# Editing an antibody Fv against a ParD-like antitoxin

The starting design was an antibody Fv that sat on its target, the ParD-like antitoxin of a bacterial type II toxin-antitoxin system, mainly through its heavy chain (HC), with a little help from the light chain (LC).

Target sequence: MSVAVRISNSLAIKAKIRSKAMHRSVAGQIEYWAKMGEILEDNPDLSFAFVQEILIGKEEAENSELTPYEFQ

Starting design: VH: EVKLVESGGGLVQPGGSLKLSCATSGFTFSKNRMYWVRQNSEKRLEWVAFIFASGNLTFYADIVKGRFTISRDNAKNTLYLQMSRLKSEDTAMYYCTRVPSSEDKDDKYGSAFIDWGQGTLVTVSA VL: DIQMTQTTSSLSASLGDRVTISCRASQDVENYVNWYQQKPDGTVKLLIFYANKLQSGVPSRFSGSGSGTDYSLTISNLEQEDIATYFCQQAYTASTTFGGGTKLEIL

Predicted complex (target, then binder):
């Protein structure tokens, strides 16, 4: 289930720019940032680079599973 | 008083499966990242897997990837380790451990294992 | 992976002695070294974190020191209850690693 929320225009603009560079939807980019912040805040022993690698790797696996196989 | 109590160990044949449990109390389980750490017959300690507080993100040592699944039930304050396709090198004492959270007062802990259970023995033998 | 080496696998000492257990990291771990005590019954507890900080509830006769790649645990005024195996751990990376352990026996 998704929930609609309002965010500032400046954050939405930054998310649009970053989402294109990162091949994410705008909502996906905002969710990525939110998830990153949540994990870093709760796990002070983990580095940004480590959490980033985990979240990017999870995102790539999920996108792979959604890609249709070639029909013959 | 923090308590971590492991269970579910036992004797199993190669290729078999076991599910370990760790019942916890005395801390806010839902806010803590949790690990399984094992000690083999040569007394070497090695981390096995860890799971983030929400349960949505997990990480595994290379030697167990694809065979083990760490999980948690925050409503029951319980950590789990599902082990499959067990090998003789998986024979070890398995410890449930807690690492610091943002509630812990000293950020210099790092990935310290601040609380340990008594362990549960897994023996994989033909 | 960062290797943690405890070259001394066992050590004998007398009640009241001061002993030092060494641990070397394969690279600089920026003082993210922790020390654990494992009693003969298998119970494990944290003694020292961040190279030299004493964990709550641990007697002050335990102390840690070191920097860079070289770290030590010192136990002053040995007591019978100190019969245990002592492990170092690097907590610099999430793929944390332990030393091989040093077993302390009291004569």
């Amino acid at each position: 289930m998704s929930v609609a929320v309002r965010i500032s225009n400046s954050l939405a603009i930054k998310a649009k720019i970053r989402s294109k560079a990162m091949h994410r939807s705008v909502a996906g980019q905002i969710e990525y940032w939110a998830k990153m912040g949540e994990i870093l805040e709760d796990n002070p022993d983990l580095s940004f680079a480590f959490v980033q690698e985990i979240l990017i790797g999870k995102e790539e696996a999920e996108n792979s599973e959604l890609t249709p196989y070639e029909f013959q | 008083e923090v308590k971590l109590v492991e269970s579910g160990g036992g004797l199993v044949q190669p290729g078999g499966s076991l599910k370990l449990s760790c019942a916890t109390s005395g801390f806010t389980f839902s806010k803590n990242r949790m690990y399984w750490v094992r000690q083999n017959s040569e007394k070497r300690l090695e981390w096995v897997a860890f799971i983030f507080a929400s349960g949505n993100l997990t990480f595994y040592a290379d030697i167990v990837k694809g065979r083990f699944t760490i999980s948690r039930d925050n409503a029951k304050n319980t950590l789990y380790l599902q082990m499959s396709r067990l090998k003789s090198e998986d024979t070890a004492m398995y410890y449930c451990t807690r690492v610091p959270s943002s509630e812990d007062k000293d950020d210099k802990y790092g990935s310290a294992f601040i609380d340990w259970g008594q362990g549960t023995l897994v023996t994989v033998s033909a | 992976d960062i290797q943690m080496t405890q070259t001394t696998s066992s050590l004998s000492a007398s009640l009241g002695d001061r002993v030092t257990i060494s641990c070397r990291a394969s690279q600089d771990v920026e003082n993210y070294v922790n020390w654990y005590q494992q009693k003969p019954d298998g119970t494990v507890k944290l003694l020292i974190f961040y190279a030299n900080k004493l964990q709550s509830g641990v007697p002050s006769r335990f102390s840690g020191s070191g920097s860079g790649t070289d770290y030590s645990l010192t136990i002053s005024n040995l007591e019978q209850e100190d019969i245990a195996t002592y492990f170092c751990q690097q907590a610099y990376t999430a793929s944390t690693t332990f030393g091989g352990g040093t077993k302390l026996e009291i004569l």

Numbering is sequential along each chain, not by an antibody scheme, and residues without HC or LC belong to the target. In CDR-H1, HC R33 hydrogen bonded to N43, formed a salt bridge with D45 and leaned on L46. In CDR-H2, HC F50 met target F50, HC F52 covered I39, N43 and L46, and HC L57 lay against I54 and K58, while the backbone of HC N56 hydrogen bonded to K58. LC A94 also rested on target F50.

The structures and binding effects here all come from a structure prediction model, so they are presumably sensible guesses, but none was measured. Each step was made on, and compared with, the working design, the best one so far.

## Step 1: HC L57->F and HC S111->D

Predicted binding was reduced by HC L57->F with HC S111->D. The leucine had rested on I54 and K58, and the serine had grazed D45. The variant could not be placed reliably, so crowding by the ring and repulsion between the aspartate and D45 remained guesses.

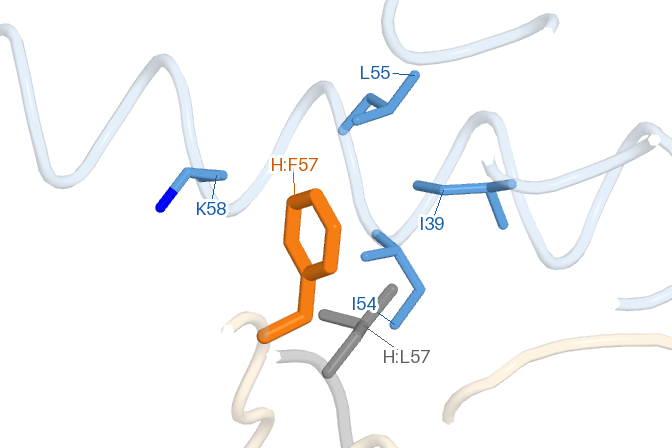
HC L57->F, with the old side chain gray, the new one orange, and target I39, I54, L55 and K58 blue. Here and below, any dashes link polar atoms that lie close in one sampled model; a bond that most other predictions lack is treated as absent in the text.

## Step 2: HC F52->Y and HC L57->F

Pairing HC F52->Y with HC L57->F was expected to give a weaker binder, again without a dependable pose. A hydroxyl may be costly to bury beside I39 and L46, though the phenylalanine shared with step 1 was also suspect.

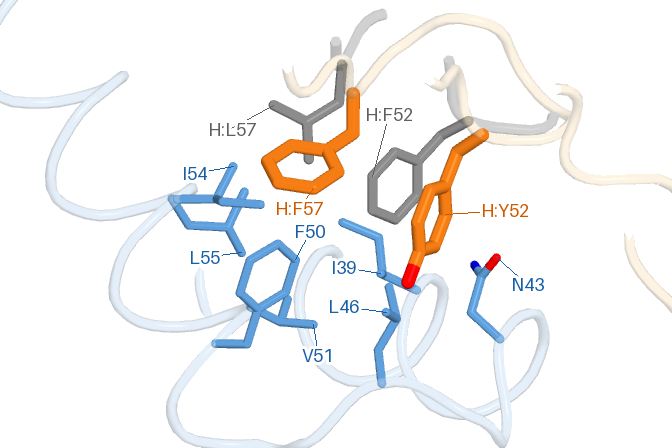
HC F52->Y and HC L57->F laid onto the earlier pose, near I39, N43, L46 and I54.

## Step 3: HC Y109->E

HC Y109->E was predicted to be neutral and was not kept. The tyrosine, in CDR-H3, had no consistent partner, and the glutamate only brushed P44 and D45, apparently too lightly to matter in this design.

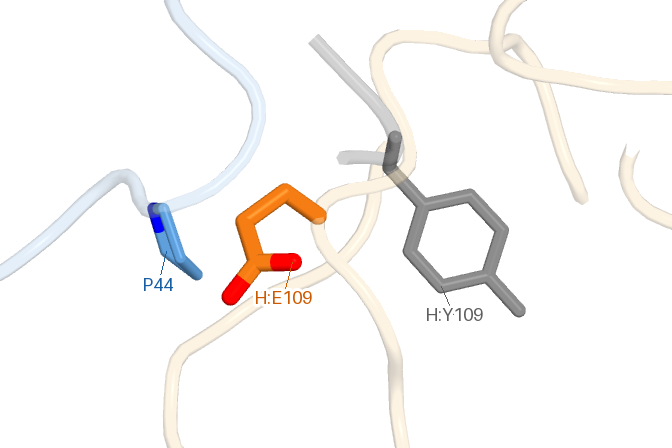
HC Y109->E near P44, with the old binder laid onto the new pose.

## Step 4: HC F50->I

Predicted binding was essentially unchanged by HC F50->I, so the phenylalanine stayed. Its ring had packed against target F50, which isoleucine scarcely reached, suggesting that this aromatic pairing was dispensable here.

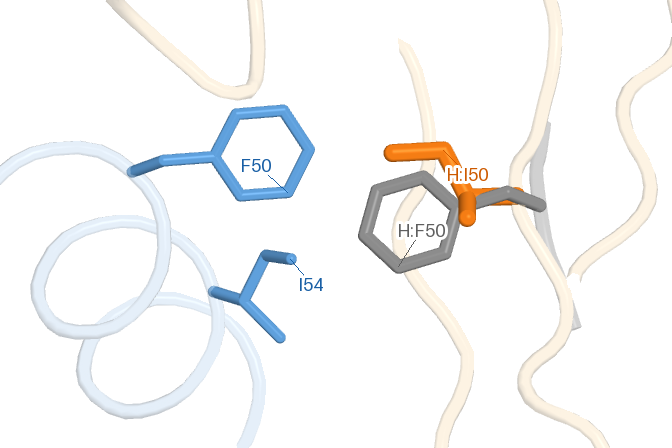
HC F50->I near target F50 and I54, with the old binder laid onto the new pose.

## Step 5: HC S54->Q

HC S54->Q left predicted affinity about where it was and was set aside. Neither side chain held a lasting contact with the target, despite sitting in CDR-H2.

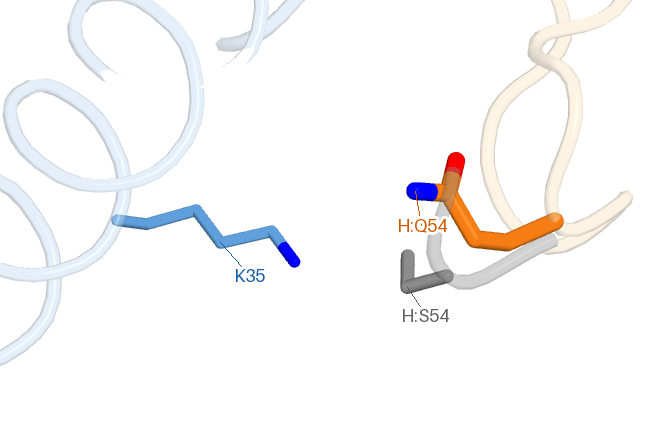
HC S54->Q, shown with target K35.

## Step 6: HC L57->R and LC A94->F

Together, HC L57->R and LC A94->F were predicted to destabilize the complex. No trustworthy pose emerged. Arginine may have put unwelcome charge beside I54 and K58, or phenylalanine may have been too large where alanine met target F50.

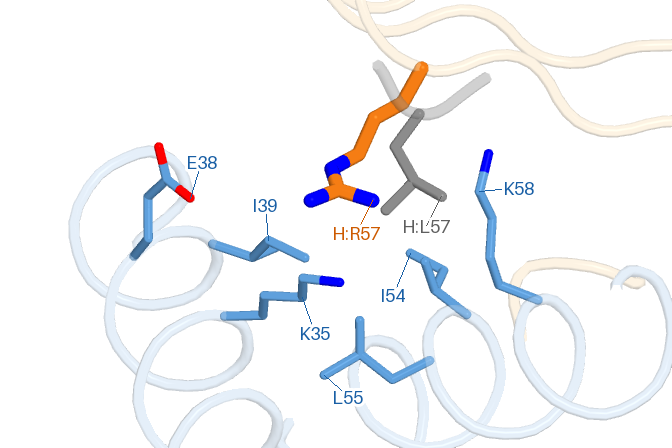
HC L57->R among E38, I39, I54 and K58.

## Step 7: HC D107->F

Predicted affinity rose with HC D107->F, which entered the working design. The aspartate had made no steady contact, whereas the phenylalanine lay on P44, in the loop between two target helices. HC K108 also reached P44, and the backbone of LC S95 gained a hydrogen bond to E53. Aromatic rings stack well on proline, and removing a negative charge near D42 and D45 may have helped too.

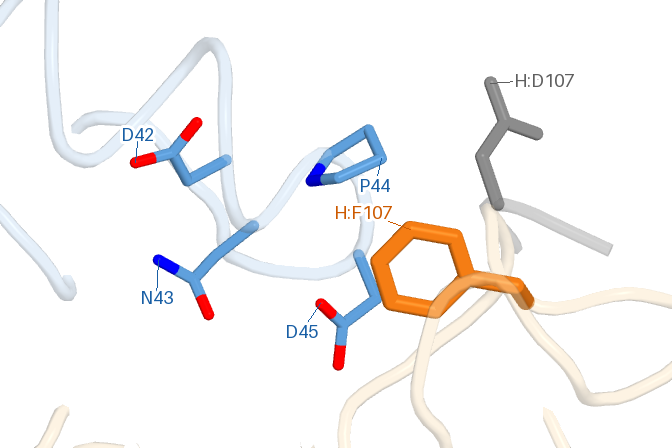
HC D107->F beside D42, N43, P44 and D45, with the old binder laid onto the new pose.

## Step 8: HC L57->P

HC L57->P was predicted to be deleterious. The leucine had by then been touching I39, I54 and K58, and the variant found no convincing placement. Proline has less reach and restricts the backbone, so it probably gave up packing or distorted CDR-H2.

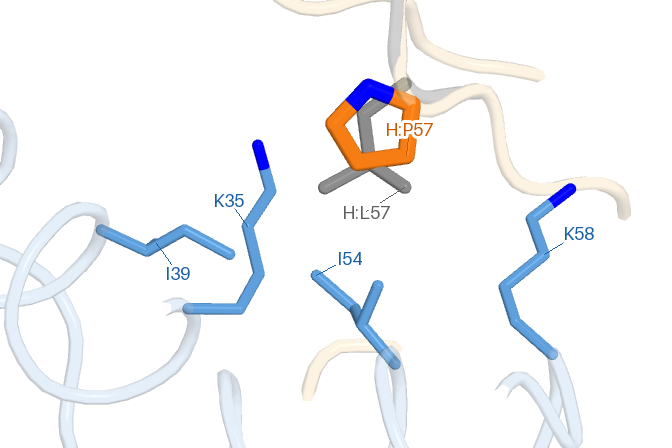
HC L57->P laid onto the earlier pose, near I39, I54 and K58.

## Step 9: HC L57->I and HC S111->P

With HC L57->I and HC S111->P, predicted binding improved, and both were carried forward. Isoleucine kept I39 but let go of I54 and K58. Proline settled against L46 and target F50, which serine had only skimmed. Meanwhile HC F107 extended to D45, and HC F52 came off L46. A nonpolar ring that also stiffens CDR-H3 plausibly suited this hydrophobic patch, but neither edit was tested alone.

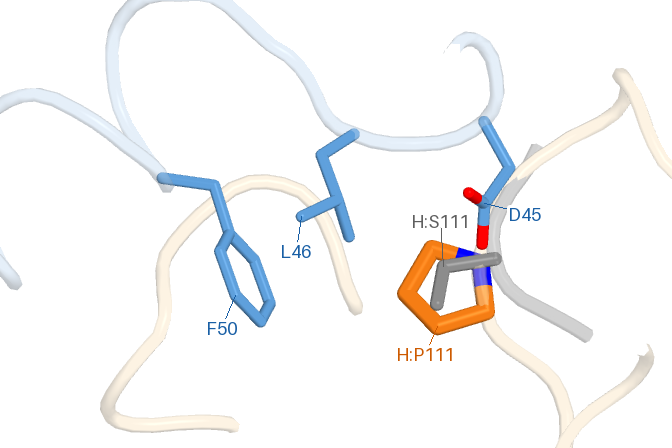
HC S111->P beside target D45, L46 and F50.

## Step 10: HC F52->Y and HC F107->W

Predicted affinity fell sharply with HC F52->Y and HC F107->W. HC F52 had been lying on I39 and I54, and HC F107 on P44 and D45. Either site may have lacked room for a larger, more polar ring, but there was no reliable pose to check.

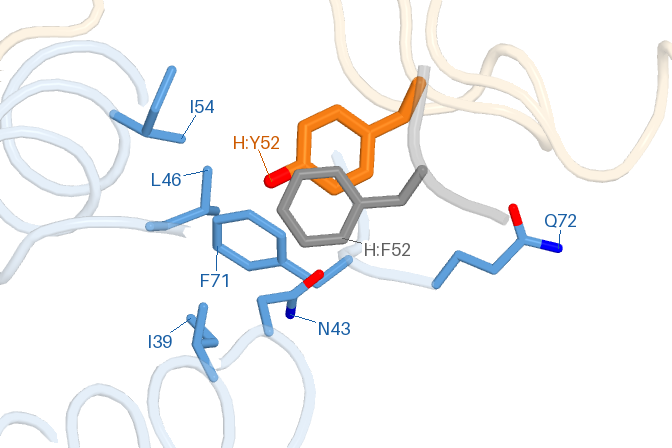
HC F52->Y among I39, N43, L46 and I54.

## Step 11: HC G110->S and LC S95->T

The combination of HC G110->S and LC S95->T was predicted to stabilize the complex and became the working design. The direct contacts explained little: HC S110 grazed D45 as glycine had, and LC T95 kept the backbone and side-chain hydrogen bonds to E53. Packing on D45 passed from HC F107 to HC P111. Both new residues are less flexible than those they replaced, so either might have steadied its loop.

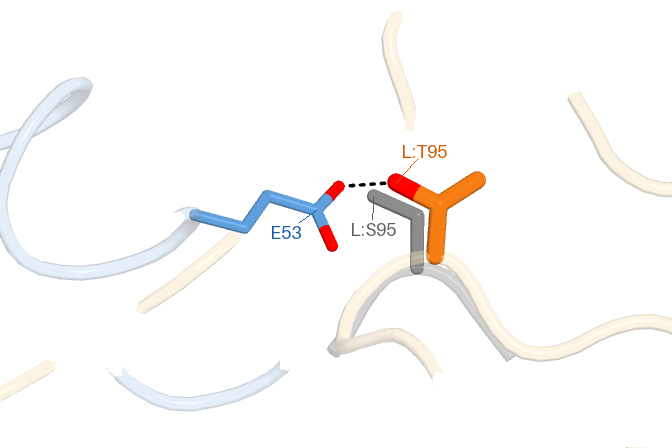
LC S95->T beside E53.

## Step 12: HC Y109->E

Tried again, HC Y109->E was now expected to give a stronger binder and was kept. The glutamate only brushed P44 and D45, where tyrosine had brushed D45, but its surroundings shifted. HC S102 gained a hydrogen bond to the D42 backbone, HC F107 regained D45 and HC I57 reached I54, while HC F52 left I39 and HC K108 left P44. Since the same edit was predicted to be neutral in step 3, its value probably depended on the intervening edits, perhaps through the shape of CDR-H3.

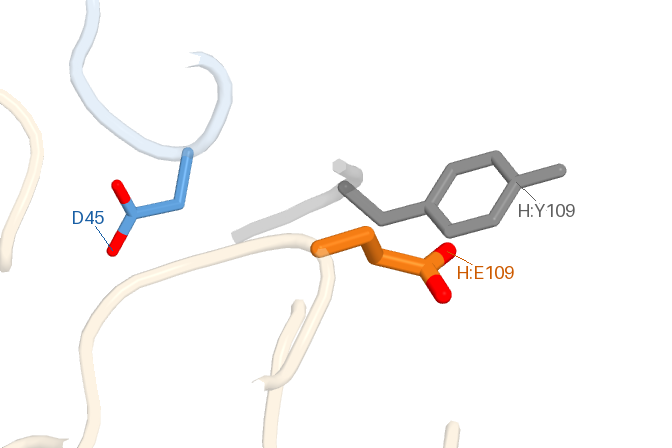
HC Y109->E beside D45.

## Step 13: HC F59->R and HC P100->Y

HC F59->R with HC P100->Y was predicted to be strongly deleterious. Arginine kept the phenylalanine's contact with I54 and hydrogen bonded to its backbone, but lost the packing on E53. Tyrosine pressed onto P44 and D45, where proline had hardly reached D45. HC P111 picked up target F50, but HC S102 lost its bond to D42 and HC F107 lost D45. The new contacts may have displaced better ones.

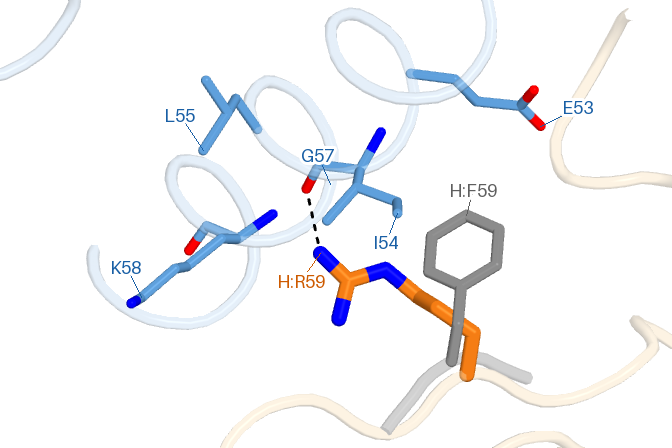
HC F59->R near E53, I54 and K58.

## Step 14: HC S110->L and LC Y32->M

Predicted affinity fell with HC S110->L and LC Y32->M. Leucine stayed at the fringe of D45, and methionine lay on S47 as tyrosine had. HC F52 regained I39, but the bond from HC S102 to D42 disappeared, hinting at a shift in CDR-H3 that either edit could have caused.

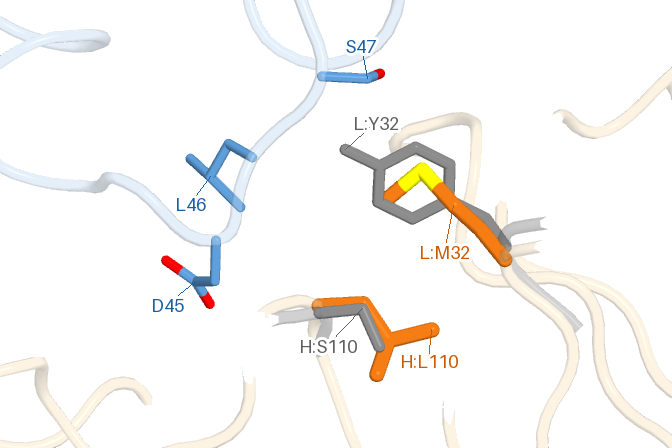
HC S110->L and LC Y32->M near D45, L46 and S47.

## Step 15: HC N56->T and HC E109->Y

Combining HC N56->T with the reversion HC E109->Y reduced predicted binding. Threonine lost the asparagine's faint contact with F71 and Q72, and tyrosine only grazed D45. The surrounding changes of step 12 were all undone, including the bond to D42, which pointed to the reversion without clearing the threonine.

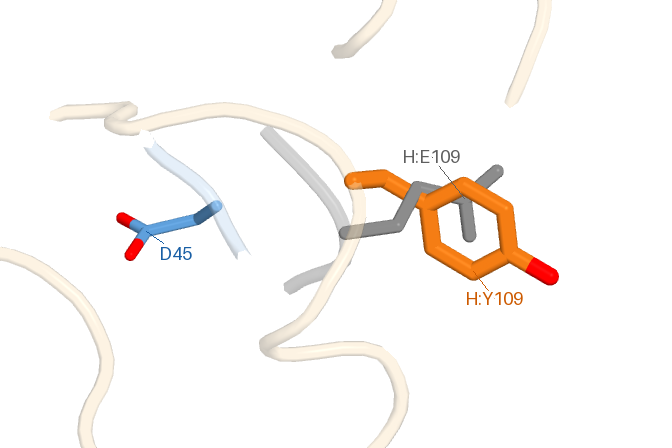
HC E109->Y beside D45.

## Step 16: HC F52->L

On its own, HC F52->L was expected to give a much weaker binder. The ring had bridged L46 and I54, whereas leucine held no persistent contact. Hydrophobicity alone seemed insufficient without the reach and flat face of phenylalanine.

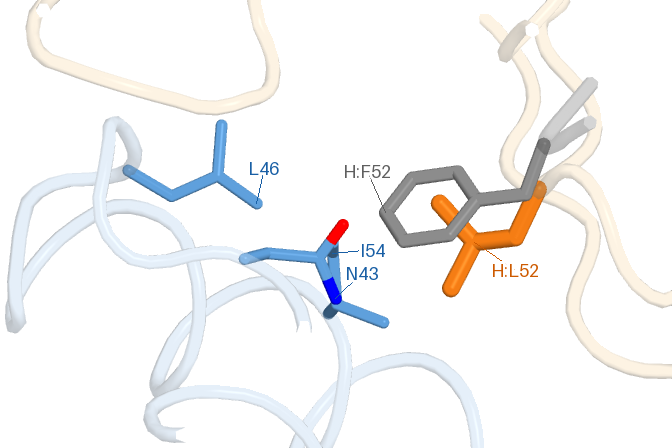
HC F52->L near N43, L46 and I54.

## Step 17: LC A91->I

LC A91->I made no appreciable difference to predicted binding and was not kept. Both residues merely skimmed target F50, so the added bulk bought no real packing.

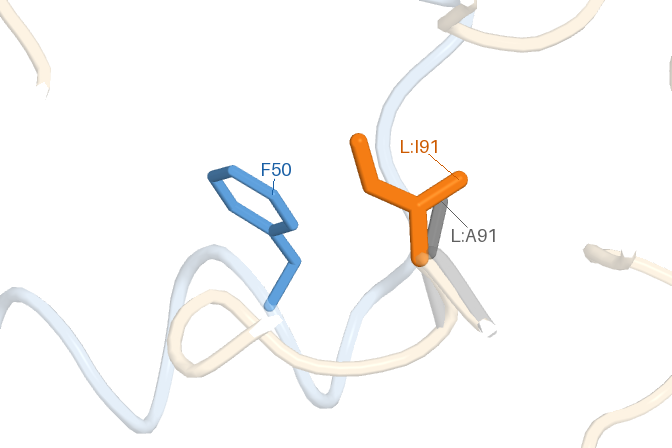
LC A91->I beside target F50.

## Step 18: HC S110->R and LC Y92->R

HC S110->R with LC Y92->R was predicted to destabilize the complex severely. The serine had only grazed D45, but LC Y92 had covered S47 and A49, its backbone hydrogen bonded to S47. With no credible pose, the cause stayed uncertain: the aromatic packing may have been missed, or arginine may not have fitted in CDR-H3 despite the nearby acid.

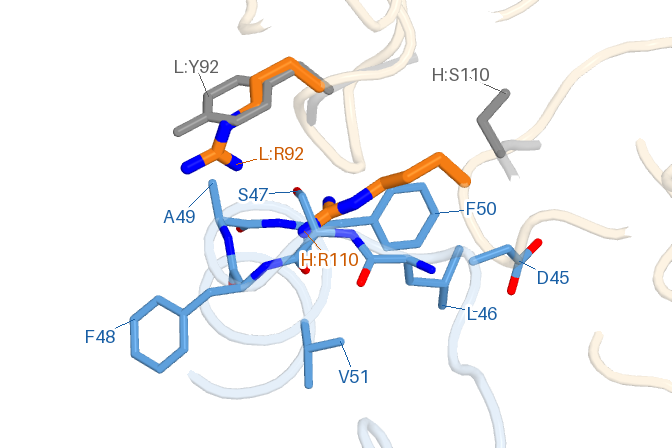
HC S110->R and LC Y92->R laid onto the earlier pose, near target D45, S47, A49 and F50.

## The final design

The best design was that of step 12, carrying HC L57->I, HC D107->F, HC Y109->E, HC G110->S, HC S111->P and LC S95->T. It was expected to be a far stronger binder than the start, with an interface modelled at moderate confidence.

Final design: VH: EVKLVESGGGLVQPGGSLKLSCATSGFTFSKNRMYWVRQNSEKRLEWVAFIFASGNITFYADIVKGRFTISRDNAKNTLYLQMSRLKSEDTAMYYCTRVPSSEDKDFKESPAFIDWGQGTLVTVSA VL: DIQMTQTTSSLSASLGDRVTISCRASQDVENYVNWYQQKPDGTVKLLIFYANKLQSGVPSRFSGSGSGTDYSLTISNLEQEDIATYFCQQAYTATTTFGGGTKLEIL

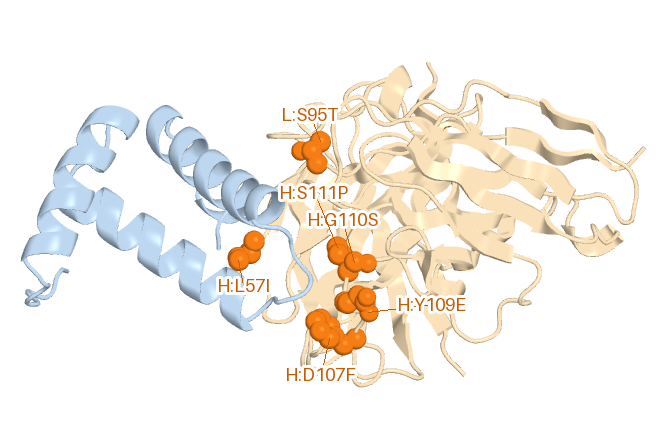
The whole final complex, with the target pale blue, the binder pale orange and the side chains that differ from the start as orange spheres.

## What this target wants

The predictions favored a binder that gripped both the N43 to S47 loop and the neighboring helices. On the loop, that meant HC R33 pairing with N43 and D45, an aromatic ring at HC 107 over P44, a compact proline at HC 111 on L46, and LC Y32 and LC Y92 on S47. Glutamate at HC 109 was favored only after other edits, and came with the bond from HC S102 to D42.

On the helices, the predictions favored phenylalanine at HC 52 spanning L46 and I54, a branched aliphatic residue at HC 57 against I39 and I54, and HC F59 across E53 and I54. A small residue at LC 94 met target F50, and a hydroxyl at LC 95 bonded to E53.

The clearest things to avoid were leucine at HC 52 and proline at HC 57. Tyrosine at HC 52, phenylalanine at HC 57, long side chains at HC 110 and new interface arginines were also disfavored, though each was seen only alongside another edit.